# Minibinder variants against an HTH merR-type domain-containing protein

The target is an HTH merR-type domain-containing protein from Mycobacteriales.

Target sequence: MAPVNDLELTLSQARTREPPMLTIGEVARRSGVAATTLRYYEQIGLLPAPIRLGGQRRYDEAVLSRLEVIALCKTAGFALDEIQRLFADDAPGRPASRALARAKLAQIDAQLESLARARAVIEWGMRCTCPSIDACTCGIHPTRPAPVGPDVRSARRF

Starting binder sequence: GKLLDDFFDKFDDEDDEFDNFFFQMMKEMDDFKNHGTYSISQIRDLLRKFEREFYRLLKKHGDEYSEEDIEELVEELVDEFYKFLLQ

Predicted structure:
């Protein structure tokens, strides 16, 4: 009759022969995604349900690649619901994904234009040598066509 | 953080109160993030709500946690709250 310790060693050896499976804490550490966020991603369908061993979530290493893609989408400015739509689109040519990308690019272009205008205002202000904002006679906005007549409005110093 | 990660390893999904709390917290934060504009007072009110509820749940269900452990877990939750909103 084998001792209980021999059975425990046999079960331990069997576990070491199977592919490694990550706990939620190991996924969080390796991906930088908090465990609360990982559970939320599962619940909203952004991650597939992991298997359970003894009640604990166990993940295939493939989850790390999926989290990297999610992170890239977030860097691009997609909300989680948009990312869900990107993952769900398997139609030929992926037309919904292309539409989302076009909309995101339009949003990014508008932001770039807004930032470019802000930058131009500051650059114009830095070139101004007037003694104060109230005494400024420079007048010309660097990103707009010159006014037809003289600019009579005082510009603020930056 | 490590303590909160260890918490999730111990308190499995079968405790419906914690699972429901974390789901509602994350859903509210996700909805809040997508709203577009919010004030400092709105962020503070949302955070206080989650802090109080998590603290209450830990006291109720966390017999193995000292008061110091509970405070640290709540602090780690606060960190995850801000991390989610800012990314």

All structures and outcomes here are computed rather than measured, so real binding may differ.

## 1. G1S

G1S ranks worse than the starting design, which remains the reference. Neither glycine nor serine at the binder's N-terminus makes a steady contact with the target. Binder Asp12 gains a backbone hydrogen bond to target Arg52, so the contacts do not explain the decline.

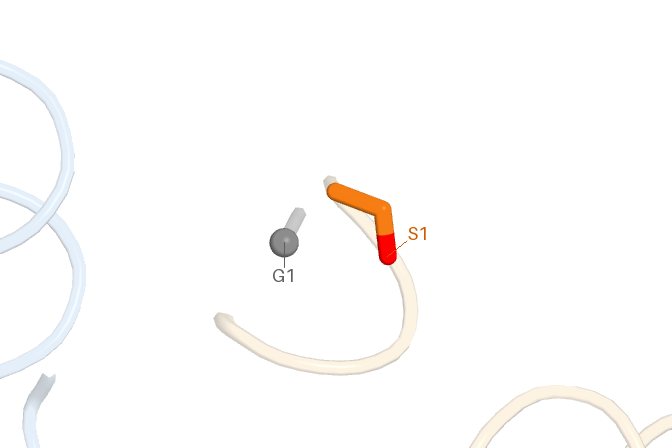
G1S, with the old binder laid onto the new pose and no target residue near enough to draw; close-ups show old side chains in gray, new ones in orange and target residues in blue. Each close-up shows one of several predicted models, with close polar atoms joined by dashes; a bond that most other predictions lack is treated as absent in the text.

## 2. D13E + F23G + M25G + D30E

This variant is a far poorer predicted binder and cannot be placed reliably on the target. In the reference, binder Asp13 reaches from a loop to form salt bridges with target Arg39, Arg52 and Arg57. On binder helix 2, Phe23 lies against target Tyr40 and Gln43, Met25 grazes target Thr36, and Asp30 hydrogen-bonds to Tyr40. The glycines remove nonpolar surface and may loosen the helix, but no single mutation can be blamed.

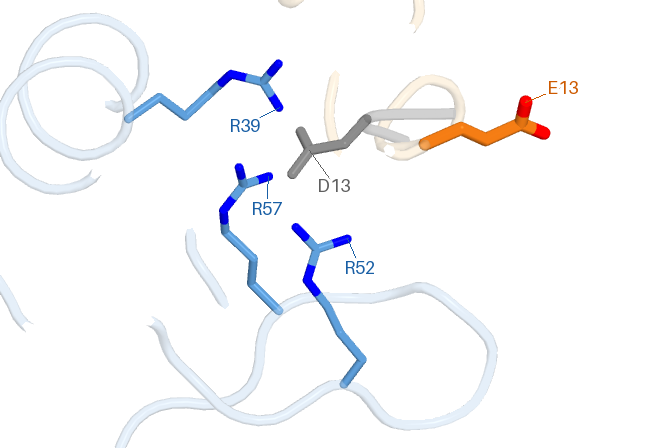
D13E beside target Arg39, Arg52 and Arg57, with the variant laid onto the earlier design's pose.

## 3. D9E + D16E + Q87N

Predicted affinity increases, and this variant becomes the reference. On binder helix 1, Asp9 offers only a backbone hydrogen bond to target Gln56. Glu9 keeps it, rests against target Thr23 and Gly25, and hydrogen-bonds to Thr23 and the Gly25 backbone. Binder Asp5 also gains a hydrogen bond to the backbone of target Ala35.

Binder position 16 stays clear of the target, while the shorter Asn87 loses Gln87's hydrogen bond to target Lys74. Glutamate's extra reach at position 9 is a plausible source of the gain, though it is not tested alone.

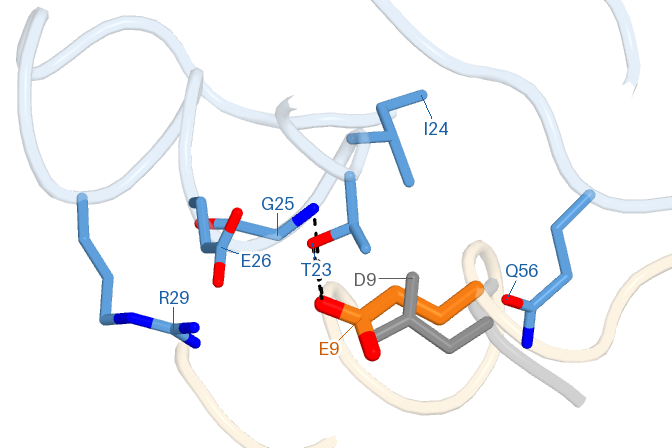
D9E with target Thr23, Ile24, Gly25, Glu26, Arg29 and Gln56.

## 4. F23H

F23H is predicted to be severely damaging, leaving no dependable bound arrangement. Binder Phe23 presses its ring against target Tyr40 and Gln43. Histidine is also aromatic, but smaller and more polar, so this patch probably needs a broad hydrophobic face. The result also suggests that losing Phe23 could suffice to explain variant 2.

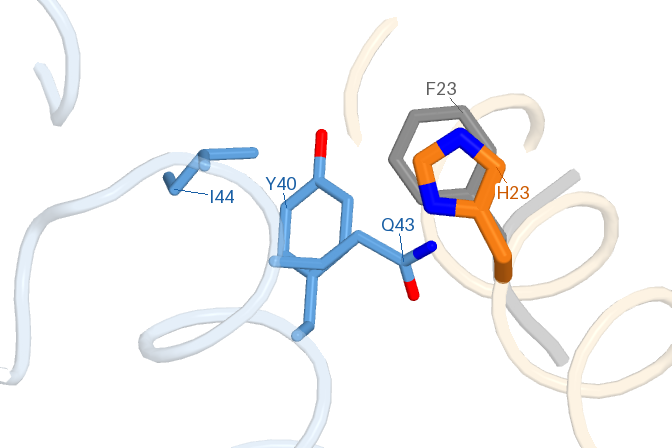
F23H beside target Tyr40, Gln43 and Ile44.

## 5. N87Y

N87Y is predicted to be tolerated, ranking about level with the reference, and is not carried forward. At the binder's C-terminus, asparagine and tyrosine both merely brush target Lys74. The larger ring finds no additional surface to cover.

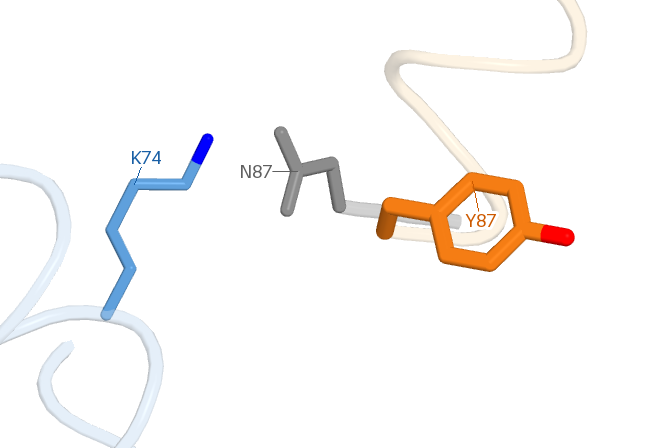
N87Y beside target Lys74.

## 6. M26S + K27S + E80F

The modelled interface deteriorates sharply, and the binder's placement becomes uncertain. In the reference, binder Met26 sits against target Thr37 and Tyr40, which binder Lys27 only skims. On binder helix 4, Glu80 contacts target Ala34 and hydrogen-bonds to target Thr36. Serine lacks methionine's nonpolar reach, and a phenylalanine side chain cannot make that hydrogen bond. Either change could contribute.

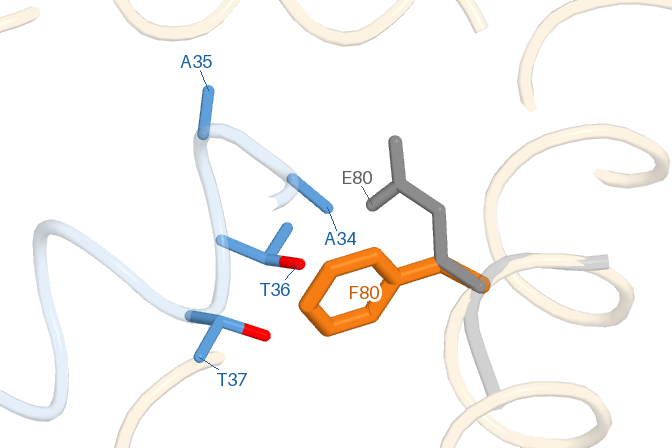
E80F near target Ala34, Ala35, Thr36 and Thr37, with the variant laid onto the earlier design's pose.

## 7. D5K + F8N + D13W

This combination ranks far worse. Binder Lys5 loses Asp5's hold on target Ala35. Binder Asn8 hydrogen-bonds to target Arg39 but gives up Phe8's packing against target Ile24, Ala35, Thr36 and Arg39. Binder Trp13 rests on target Gly55 and Gln56, replacing Asp13's salt bridges to the arginine cluster. Binder Glu9 and Glu80 lose contacts too.

The new interactions appear to be poor compensation for the lost nonpolar packing and charge pairing, although the mutations cannot be weighed separately.

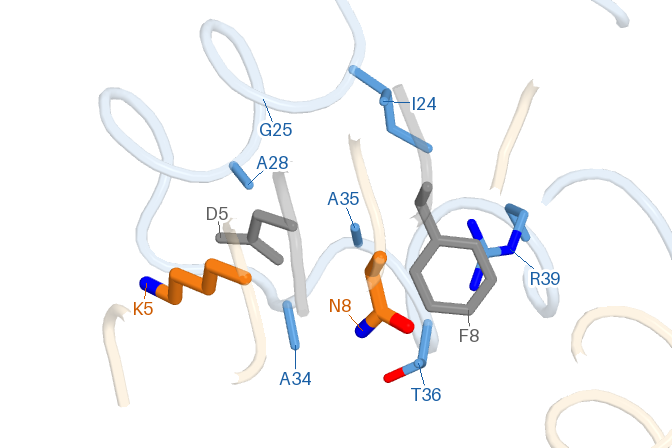
F8N and D5K with target Ile24, Gly25, Ala28, Ala34, Ala35, Thr36 and Arg39.

## 8. D30G

With D30G alone, predicted affinity decreases steeply and no reliable complex emerges. Binder Asp30 both lies against target Tyr40 and hydrogen-bonds to it. Glycine removes the side chain and adds flexibility to helix 2, so the cost may come from the lost contact, a less stable helix or both.

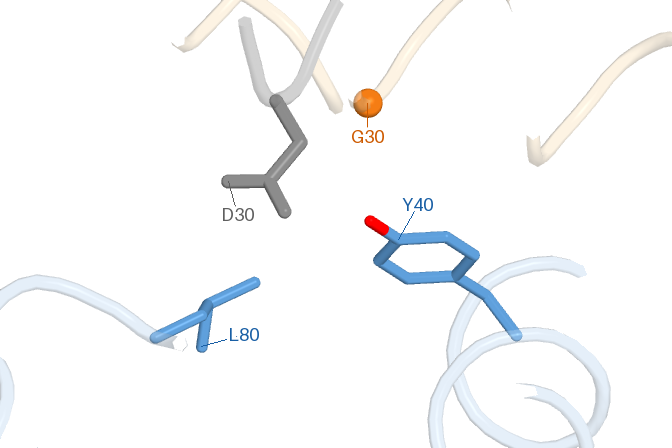
D30G with target Tyr40 and Leu80.

## 9. K2I + F22Y + K27A

The variant is a much poorer predicted binder, with no well-defined position on the target. K2I removes a binder charge close to the like-charged target Arg29, and K27A removes only a glancing contact with target Tyr40. Binder Phe22 rests on target Thr36, where tyrosine's added hydroxyl might be hard to accommodate. That explanation is tentative, since F22Y is not isolated.

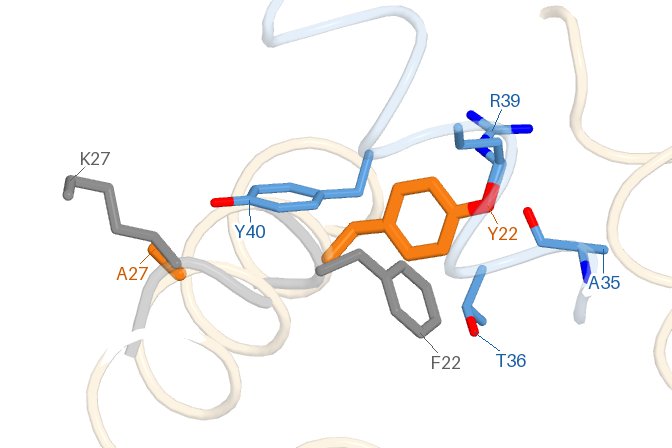
F22Y and K27A near target Ala35, Thr36, Arg39 and Tyr40.

## 10. F8M

F8M is predicted to be advantageous and joins the reference. Binder Met8 keeps the packing against target Ala35, Thr36 and Arg39 but no longer reaches target Ile24. Binder Leu4 now meets Thr36 and binder Asp12 forms a salt bridge with target Arg52, while binder Glu9 loses its packing on target Gly25 and its backbone bond to target Gln56.

A flexible hydrophobic side chain may let helix 1 settle more comfortably than the rigid ring does.

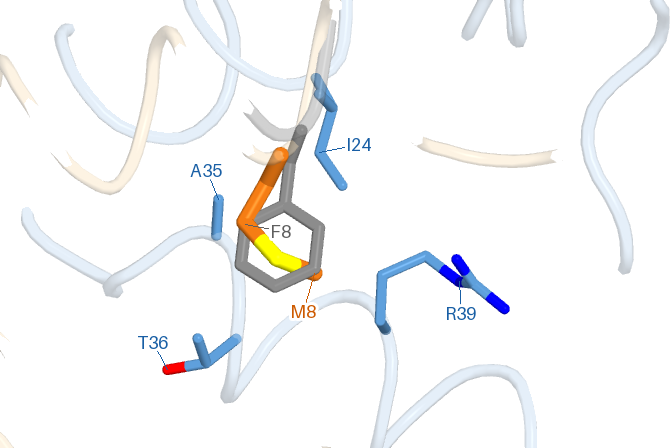
F8M with target Ile24, Ala35, Thr36 and Arg39.

## 11. D5E + M8A + F23A

These mutations are predicted to be highly damaging together, and the binding mode is left unresolved. D5E lengthens a binder side chain that fits against target Ala28 and Ala35. The alanines cut back binder Met8, over target Ala35, Thr36 and Arg39, and binder Phe23, over target Tyr40 and Gln43. Given the effect of F23H, losing that ring is a likely contributor.

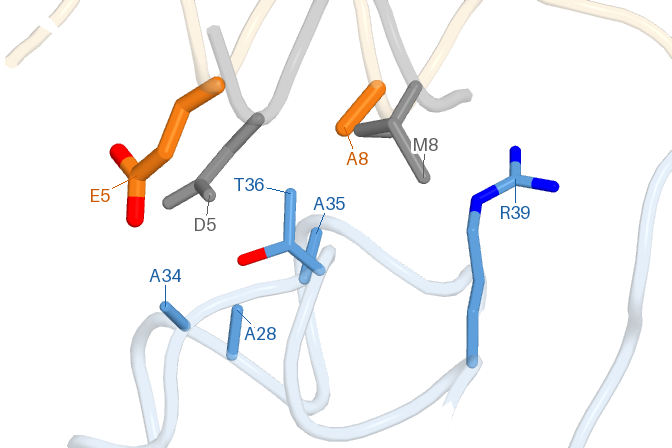
M8A and D5E near target Ala28, Ala34, Ala35, Thr36 and Arg39.

## 12. D13E + D19E + M26F + D30E

The variant ranks much worse, despite conserving every charge. Binder Glu13 loses Asp13's salt bridge to target Arg52, and binder Glu19 only grazes target Gln43 where Asp19 pairs with target Arg39. Binder Phe26 covers the same target residues as Met26: Thr36, Thr37 and Tyr40. Binder Glu30 keeps the Tyr40 hydrogen bond and reaches target Leu80, but approaches the like-charged target Asp81.

Side-chain length seems to matter here as well as charge, although the mutations' individual shares are unknown.

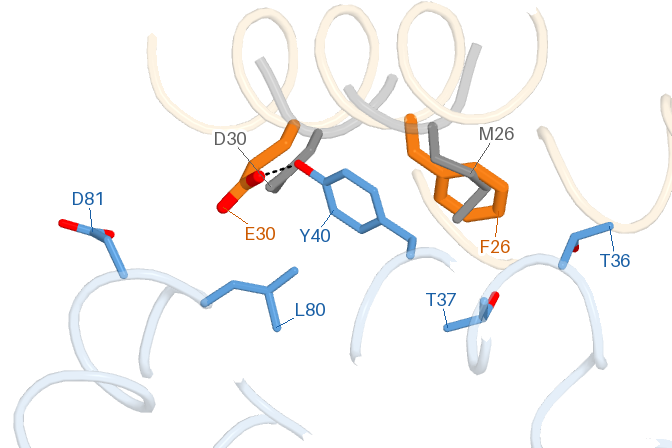
M26F and D30E with target Thr36, Thr37, Tyr40, Leu80 and Asp81.

## 13. D19N + F22L + E80R + F84W

Predicted affinity decreases greatly, and the binder has no trustworthy placement. D19N removes the binder charge that pairs with target Arg39, and F22L shrinks the group covering target Thr36. On binder helix 4, E80R reverses a charge beside target Ala34 and Thr36, while F84W enlarges the ring against target Leu80. Any of these could disturb the fit.

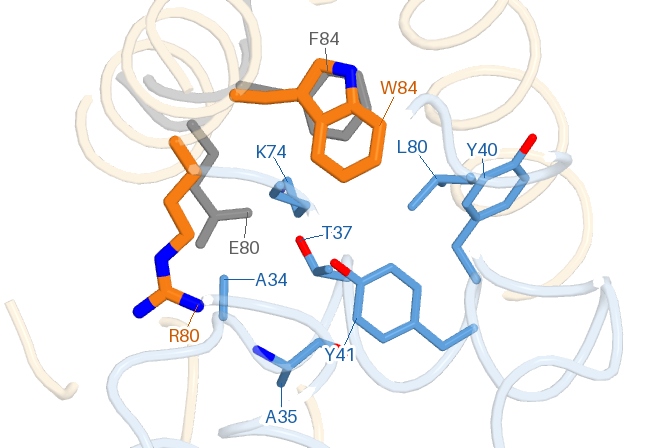
F84W and E80R near target Ala34, Ala35, Thr37, Tyr40, Tyr41, Lys74 and Leu80.

## 14. D5A + D63P + E80D + F81Q

The modelled interface improves, and all four mutations enter the reference. Binder Asp80 stays against target Ala34 but loses Glu80's hydrogen bond to target Thr36. Binder Gln81 now supplies one, from a position where phenylalanine makes no steady contact. Binder Met25 gains packing on Thr36 and binder Phe84 on target Thr37, while binder Leu4 leaves Thr36.

Binder Ala5 only lightly touches target Ile24, Gly25 and Ala35, so Asp5's hydrogen bond to the Ala35 backbone appears dispensable. Binder loop position 63 makes no steady target contact before or after. Helices 2 and 4 may fit more closely, but the gain belongs to the whole set.

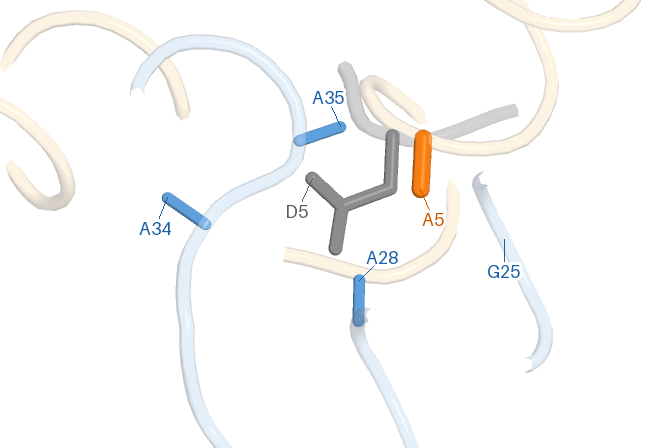
D5A with target Gly25, Ala28, Ala34 and Ala35.

## 15. K2N + D12T + K83E

This variant ranks about the same, and the reference is retained. Binder Asp12 forms a salt bridge with target Arg57 and hydrogen-bonds to its backbone, whereas Thr12 just skims target Gly55 and Arg57. Binder position 2 remains out of contact, binder Glu83 brushes target Gly32, and binder Glu9 loses its bond to the target Gly25 backbone. The contacts do not explain why these losses cost so little.

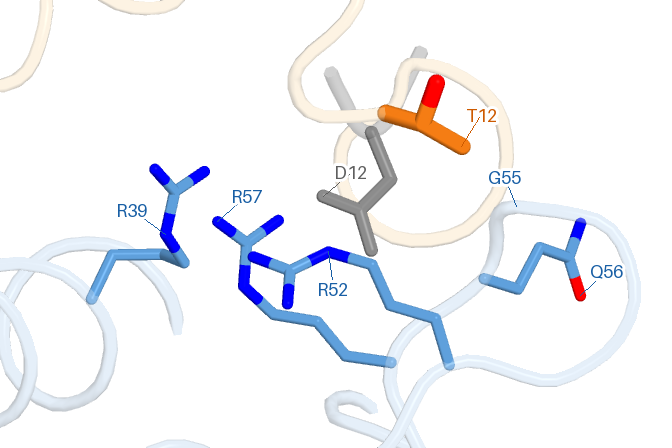
D12T with target Arg39, Arg52, Gly55, Gln56 and Arg57.

## The best design and what the predictions favor

Variant 14 is the best design. It ranks far better than the start and has a confidently modelled interface, carrying D5A + F8M + D9E + D16E + D63P + E80D + F81Q + Q87N.

Its sequence: GKLLADFMEKFDDEDEEFDNFFFQMMKEMDDFKNHGTYSISQIRDLLRKFEREFYRLLKKHGPEYSEEDIEELVEELVDDQYKFLLN

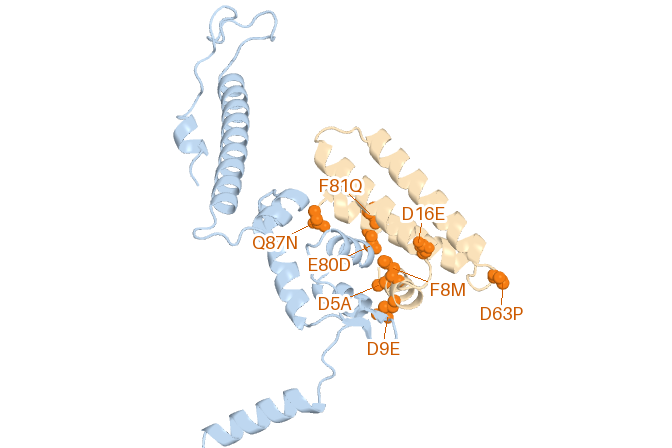
The whole final complex, with the target in pale blue, the binder in pale orange and side chains that differ from the start as orange spheres.

The predictions favor nonpolar cover along the target helix running from Ala35 to Gln43, supplied by binder Met8, Phe22, Phe23, Met25, Met26 and Phe84. Single mutations give the clearest evidence: methionine over phenylalanine at binder position 8, phenylalanine over histidine at 23, and aspartate over glycine at 30, where it hydrogen-bonds to target Tyr40.

Combined mutations suggest keeping short acidic side chains at binder positions 13 and 19, facing target Arg52 and Arg57, and Arg39, respectively. They also support binder Glu9 reaching target Thr23 and Gly25, and binder Asp80 and Gln81 beside target Ala34 and Thr36. Binder positions 12 and 87 appear more forgiving.

On these predictions, avoid glycine in binder helix 2, small or polar replacements at positions 8, 23 and 26, and bulky or positive residues at 80. Treat aspartate-to-glutamate swaps at 13, 19 and 30 with caution, because the same charge at a longer reach may miss its partner or approach a like charge.